# Shaping a nanobody against SecB

The target is the preprotein translocase subunit SecB from Bacillota. Its site combines two loop stretches with neighboring strands and helices, offering many hydrophobic side chains as well as backbone groups that can form hydrogen bonds.

Target sequence: MSMIKCEEVCLFEEAFKRNLNDVEKKDNIPVKLETNFAPNTSKEVQDAKLELLMIIGEENAERYAFYYKIKVAGIFSWYEERMSIEEAQKEIELKGMEILYSFIRTYFYDTLKKASMDPIVLPPVRFN

Starting nanobody (VHH) sequence: DVQLVESGGGLVQPGGSLRLSCAASGFLLSLLTIGWFRQAPGKEREFIGAINWNDGSIYYAVSEKGRFTISRDNSKNTLYLQMNSLRPEDTAVYYCAAKYIFNTGFSEENFDYWGQGTLVTVSS

Predicted complex (target, then binder):
Amino acid sequence: MSMIKCEEVCLFEEAFKRNLNDVEKKDNIPVKLETNFAPNTSKEVQDAKLELLMIIGEENAERYAFYYKIKVAGIFSWYEERMSIEEAQKEIELKGMEILYSFIRTYFYDTLKKASMDPIVLPPVRFN
Amino acid sequence: DVQLVESGGGLVQPGGSLRLSCAASGFLLSLLTIGWFRQAPGKEREFIGAINWNDGSIYYAVSEKGRFTISRDNSKNTLYLQMNSLRPEDTAVYYCAAKYIFNTGFSEENFDYWGQGTLVTVSS
């Protein structure tokens, strides 16, 4: 049972660029993932921010059908006073990443639909 | 659809070397960890090592003794297994396998995609 709570998820940045309509792209579009964990600077508050940035494709590289960039962040808190920041970080990076990724899956799918592109569903994730 | 195709297997003398290749194709390969297993006759599949395709991190099985090296060519989406100082007990079918990077386990059941395998025979 998780000792952390997701208080809020916010979209911070989203960019989409569709390339030429007649360009067919091969499978294997590149993906970059970056994460950032930032605990609250106030010692009186047990919460932290987890950011997930995902970039699909390459900006200005017309060999791919599109470029997509999205950054989401979540605010997570923990109740147990004896839980260290290191322990909280491990739990938040495990459970929080799953939450943020699920939001990105939805945003990405919706964006492709808005662009009248064949829908692409990011793969489901198993966390063990 | 993820597809994995191994090549490079064959017959080699004890003490010899062999390099296996695994050509990967599919959507968003950068979300995969791709690696090698082997299965000797009558035994379970044994994990050798893998590369996280997103950040390039390399992981080897705890039992690995340093004779095998895993590498990749990111531009060709190809995973390699360099096997040196081969012994008869290395005779096995070698499999390329992949799982998503969020699955941290390295057991056979953690991998969702498998190649057909390539046979390596080490015999004098």
């Amino acid at each position: 049972m998780s000792m952390i709570k997701c208080e809020e998820v916010c979209l911070f940045e989203e960019a989409f660029k569709r390339n030429l309509n007649d360009v067919e792209k091969k499978d294997n579009i590149p993906v970059k993932l970056e994460t950032n964990f930032a605990p609250n600077t106030s010692k009186e508050v047990q919460d932290a921010k987890l950011e997930l940035l995902m970039i699909i494709g390459e900006e200005n590289a017309e060999r791919y059908a599109f470029y997509y960039k999205i950054k989401v962040a979540g605010i997570f808190s923990w109740y147990e006073e004896r839980m260290s920041i290191e322990e909280a970080q491990k739990e938040i990076e495990l459970k929080g990443m799953e939450i943020l990724y699920s939001f990105i899956r939805t945003y990405f799918y919706d964006t492709l639909k808005k662009a009248s592109m064949d829908p692409i569903v990011l793969p489901p994730v198993r966390f063990n | 659809d993820v597809q994995l195709v191994e090549s490079g297997g064959g017959l080699v003398q004890p003490g010899g070397s062999l390099r296996l290749s695994c050509a990967a194709s599919g959507f968003l390969l950068s979300l995969l960890t791709i690696g090698w297993f082997r299965q000797a006759p009558g035994k379970e599949r044994e994990f050798i090592g893998a590369i996280n395709w997103n950040d390039g991190s390399i992981y080897y099985a705890v039992s690995e003794k340093g004779r095998f090296t895993i590498s990749r060519d990111n531009s060709k989406n190809t995973l390699y297994l360099q096997m040196n100082s081969l012994r008869p007990e290395d005779t096995a079918v070698y499999y390329c396998a992949a799982k998503y990077i969020f699955n941290t386990g390295f057991s056979e059941e953690n991998f969702d995609y498998w190649g057909q395998g390539t046979l390596v025979t080490v015999s004098s």

Every structure and every effect on binding described here is predicted by computation, not measured. Residues are numbered sequentially along each chain, not by an antibody scheme. Each mutant is made from the current lead and compared with it.

At the start, the binder's CDR1 lies against SecB's Asn28, Ile29 and Val31, and CDR2 reaches the backbone of that same valine. CDR3 covers SecB's Leu33, Tyr101 and the loop around Pro123.

## CDR3 and CDR2 at the target's loops

Y100V, in CDR3, is predicted to be beneficial. The binder's Tyr100 rests on SecB's Pro123, whereas the smaller valine meets Tyr101 and Val125 as well. Its neighbors adjust: the binder's Leu28 and Leu32 pick up SecB's Leu122 and Pro123, respectively, while its Phe102 trades SecB's Val125 and Phe127 for Met54. A compact, branched side chain may let the surfaces settle closer together. The swap is kept.

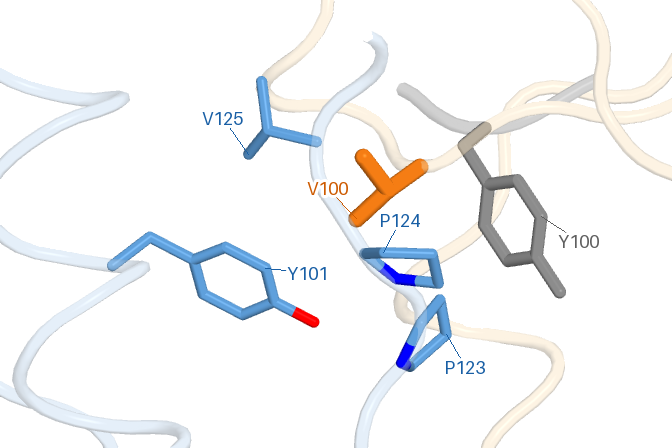
Y100V, with the old side chain in gray, the new one in orange, and target residues Tyr101, Pro123, Pro124 and Val125 in blue. In every panel, a dashed line is a polar contact in that particular model; the discussion ignores those that don't recur across predictions.

In CDR2, N54R scores far below the current lead. The binder's Asn54 hydrogen-bonds to the backbone of SecB's Val31, and with arginine the complex cannot be modelled reliably. A long, charged side chain is probably a poor substitute for a short amide so near the target's main chain.

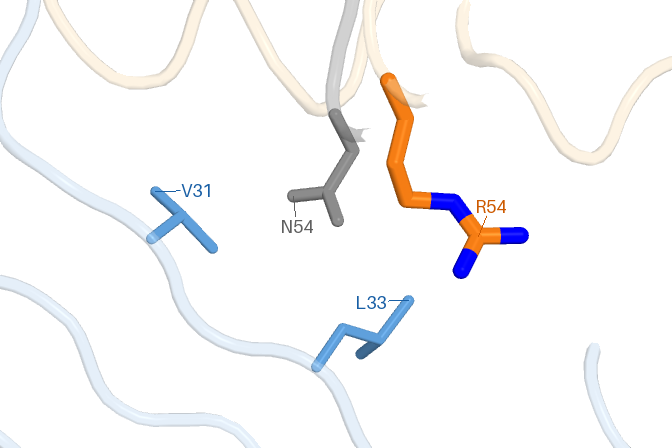
N54R beside target residues Val31 and Leu33.

## CDR1 and the contacts around it

The pair G26D/D112A is computed to be favorable. In CDR1, Gly26 shares a backbone hydrogen bond with SecB's Asn28, while aspartate only grazes that residue and Asp27. In CDR3, alanine replaces a salt bridge to SecB's Arg126 with simple packing. The binder's Ser30 gains a hydrogen bond to SecB's Asn28, but the contacts do not clearly explain the improvement. Neither swap can be credited alone, and both are carried forward.

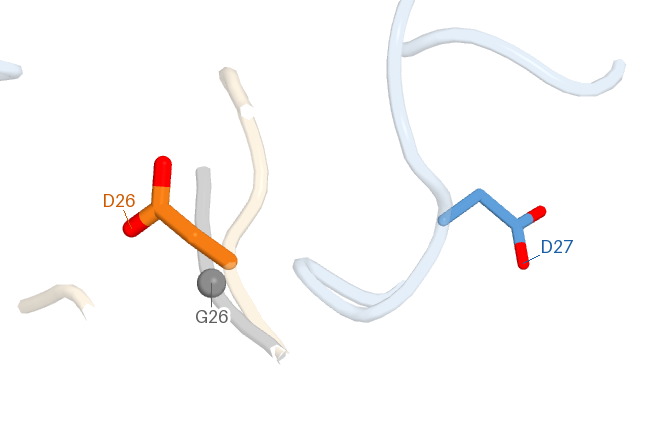
G26D next to target residue Asp27.

S30F/A112I is predicted to be strongly deleterious. The binder's Ser30 hydrogen-bonds to SecB's Asn28 and touches Val31. In the mutant the nanobody sits differently, with Phe30 against SecB's Leu33, Tyr101 and Val125, and Ile112 away from SecB's Arg126, just brushing Pro30. Extra bulk at either position may be incompatible with the earlier arrangement.

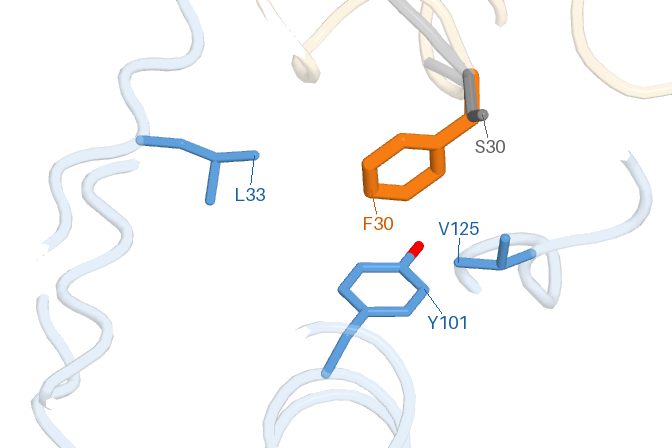
S30F with target residues Leu33, Tyr101 and Val125, the old binder superimposed on the new pose.

Combining F27S/N54W is computed to be highly unfavorable, and no dependable placement emerges. The binder's Phe27 normally nestles among SecB's Lys25, Ile29, Phe66 and Ile120, a space serine is too small to fill. Tryptophan meanwhile removes the CDR2 amide that bonds to SecB's Val31. Either loss could be responsible.

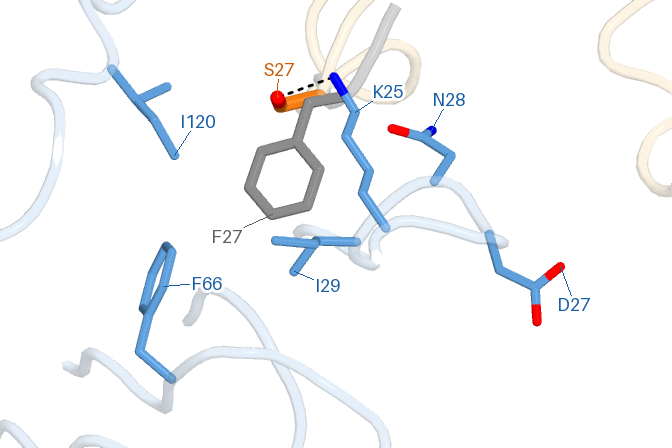
F27S among target residues including Lys25, Ile29, Phe66 and Ile120.

## The CDR2 backbone contact and the CDR3 patch

On its own, N54F scores far below the current lead. The ring reaches SecB's Leu33 but gives up the hydrogen bond to Val31, and the binder's Ser30 loses a hydrogen bond to SecB's Asn28 and its packing against Val31. New hydrophobic contact apparently does not repay these losses.

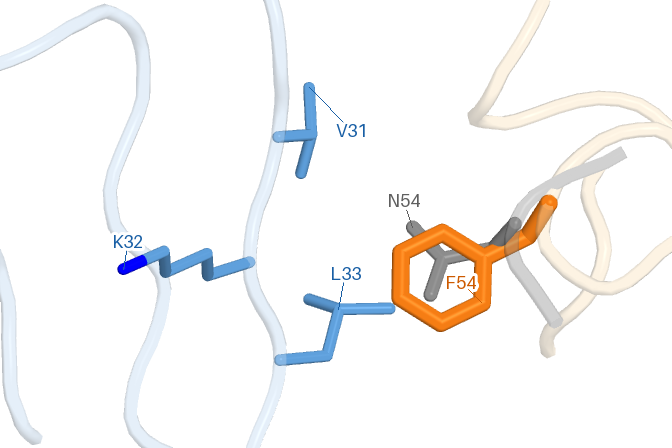
N54F alongside target residues Val31, Lys32 and Leu33.

The mutant S30G/V100F is predicted to be very harmful, and its position on SecB is uncertain. Glycine removes the binder's Ser30 hydroxyl near SecB's Asn28, while phenylalanine puts a large ring where valine fits against SecB's Tyr101, Pro123 and Val125. This pair cannot separate the two effects.

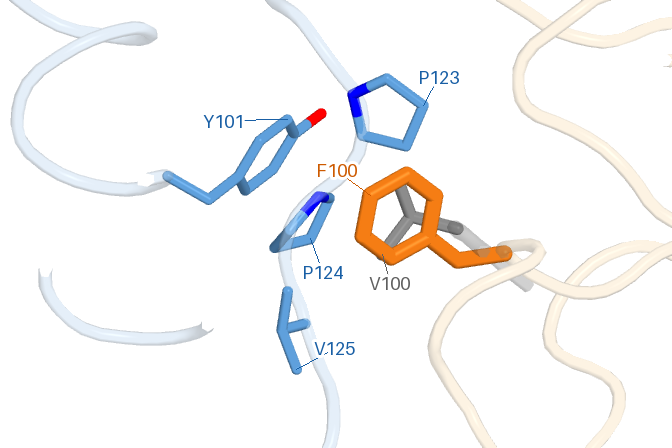
V100F near target residues Tyr101, Pro123, Pro124 and Val125.

Within CDR3, F102E/F111M is computed to be strongly unfavorable, with no trustworthy model of the complex. The binder's Phe102 sits among SecB's Leu33, Leu52, Met54, Met97 and Tyr101, whereas its Phe111 only skims SecB's Arg126. Placing a charge in that oily pocket is the likelier cause, though it is not tested alone.

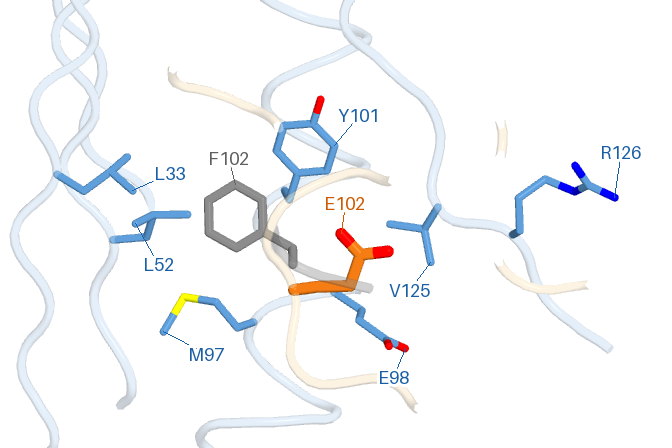
F102E laid onto the earlier design's pose, with target residues including Leu33, Leu52, Met97 and Tyr101.

L29F/V100F scores far below the current lead and cannot be placed with confidence. Rings replace both the binder's Leu29, which leans on SecB's Asn28, and its compact Val100. Crowding is plausible, but the effect of L29F itself remains unknown.

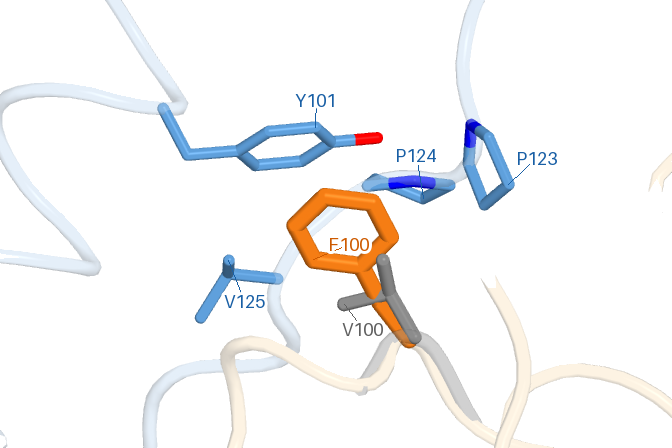
V100F overlaid on the earlier design's pose, beside target residues Tyr101, Pro123, Pro124 and Val125.

Together, V100N/T104L are predicted to be deleterious. The binder's Asn100 stays on valine's patch and adds hydrogen bonds to SecB's Tyr101 and the Pro123 backbone. Leucine, like threonine, touches SecB's Leu94, and the binder's Phe102 exchanges SecB's Met54 for Val125. Burying an amide may cost more than its hydrogen bonds return, although the leucine could also contribute.

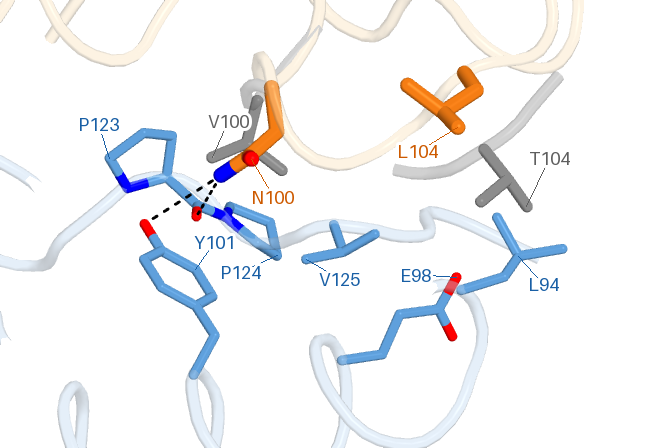
V100N/T104L with target residues including Leu94, Tyr101, Pro123 and Val125.

## The CDR1 pocket and the rim

L28F/I58T scores above the current lead. The binder's Leu28 touches SecB's Ile29 and Leu122; phenylalanine keeps both and extends to Ile56, Phe108, Ile120, Val121 and Pro123. The binder's Ser30 also gains a hydrogen bond to the backbone of SecB's Ile29. Position 58, in CDR2, makes no lasting contact before or after, so fuller packing by the ring is the likely, though unisolated, explanation. Both swaps are kept.

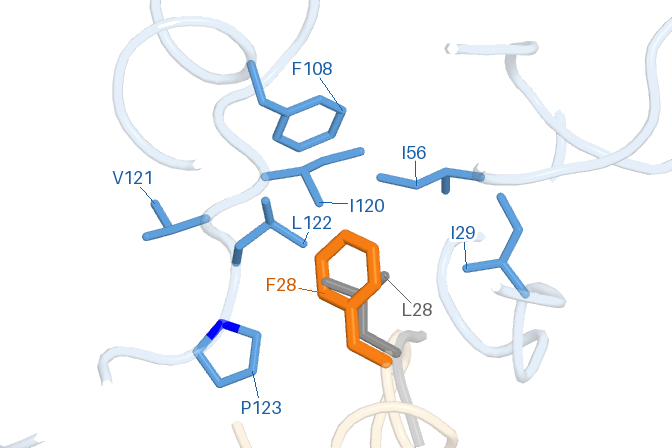
L28F among target residues Ile29, Ile56, Phe108 and Ile120 through Pro123.

In CDR3, N103W/Y113E is predicted to be harmful. Tryptophan lies against SecB's Val125 and Phe127 but forfeits asparagine's hydrogen bond to the Val125 backbone. Glutamate loses tyrosine's contact with SecB's Phe127. Each swap removes an interaction, and either may account for the drop.

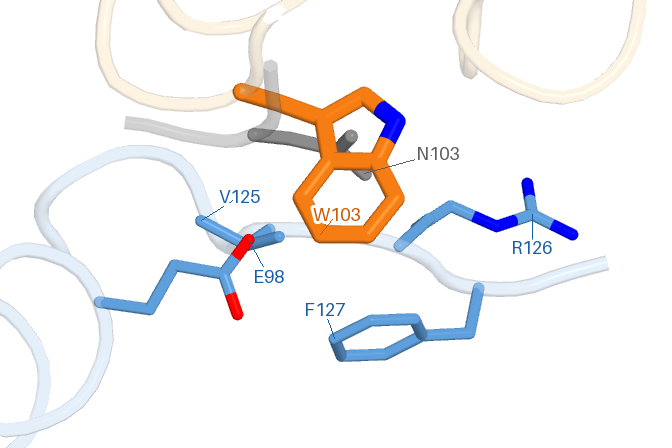
N103W near target residues Glu98, Val125, Arg126 and Phe127.

## CDR2 and CDR3 revisited

The CDR2 swap W53M is predicted to be neutral. Neither side chain holds a stable contact with SecB, which fits the result, although the binder's Phe27 picks up SecB's Lys26. The current lead retains tryptophan.

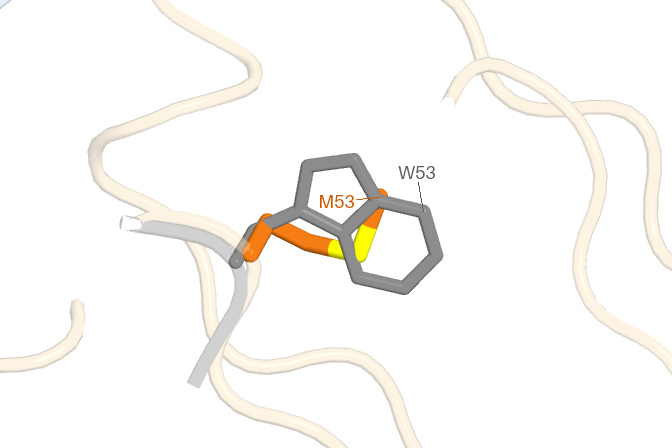
W53M, with no target residue close enough to be drawn.

N54Q/A112V is computed to be highly unfavorable. Glutamine preserves the hydrogen bond to SecB's Val31, and valine contacts SecB's Pro124 and Arg126 where alanine meets Phe127. Elsewhere, the binder's Val100 loses SecB's Tyr101, and its Phe102 loses SecB's Leu52 and Met54. One or both larger side chains may ease CDR3 out of its pocket, so keeping a hydrogen bond does not guarantee keeping the fit.

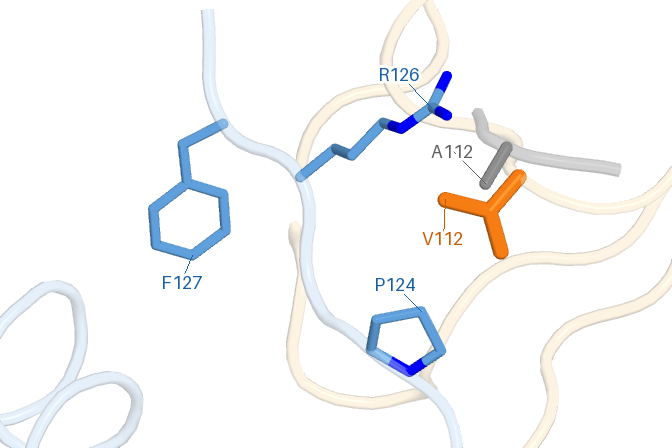
A112V beside target residues Pro124, Arg126 and Phe127.

Alone, V100F is predicted to be strongly deleterious. The ring retains SecB's Pro123 and Val125 but loses Tyr101. The binder's Leu32 leaves SecB's Pro123, and its Phe102 leaves SecB's Leu52 and Met54; new framework hydrogen bonds to SecB's Asn28 do not compensate. As with the original tyrosine, a bulky ring here seems to hinder its neighbors' packing.

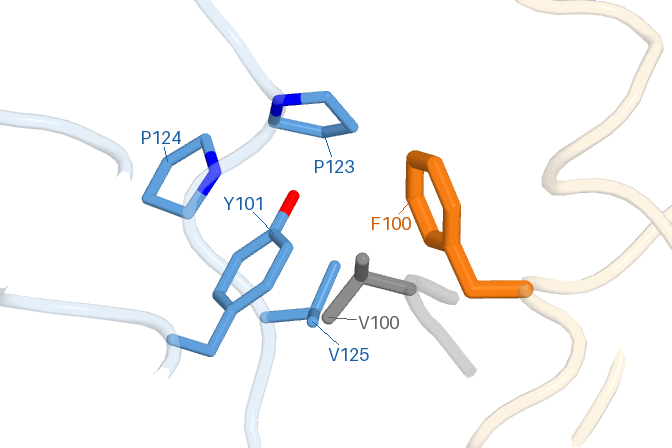
V100F against target residues Tyr101, Pro123, Pro124 and Val125.

## The whole interface

The best design carries G26D/L28F/I58T/Y100V/D112A. It scores far above the starting nanobody, and its interface is predicted with moderate confidence.

Final sequence: DVQLVESGGGLVQPGGSLRLSCAASDFFLSLLTIGWFRQAPGKEREFIGAINWNDGSTYYAVSEKGRFTISRDNSKNTLYLQMNSLRPEDTAVYYCAAKVIFNTGFSEENFAYWGQGTLVTVSS

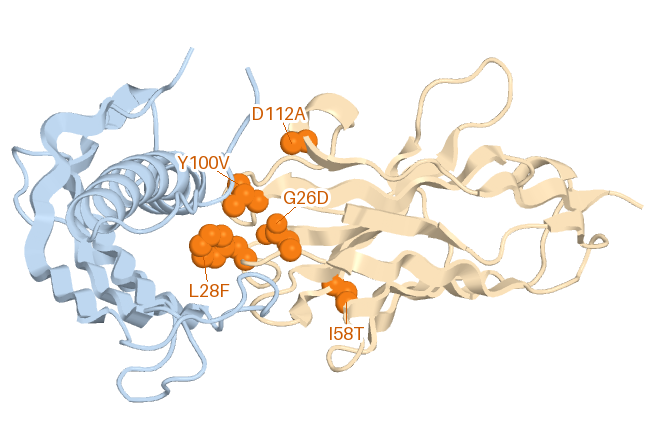
The final complex, with the target in pale blue, the binder in pale orange and side chains that differ from the start as orange spheres.

The predictions favor a binder with aromatic anchors at positions 27 and 28 in CDR1 and 102 in CDR3, each settled among SecB's hydrophobic side chains. At binder position 100 they prefer small, nonpolar valine to an aromatic ring, and possibly to an amide. Short polar residues, the binder's Ser30, Asn54 and Asn103, supply hydrogen bonds to SecB's backbone. Alanine appears to suit binder position 112, although that evidence comes only from paired swaps.

The clearest things to avoid are a ring at binder position 100 and a larger replacement for Asn54. More tentatively, the predictions discourage polar or charged swaps at the anchors, and bulk at binder positions 30, 103 and 112. They favor added size where there is a pocket to fill and the neighboring contacts survive.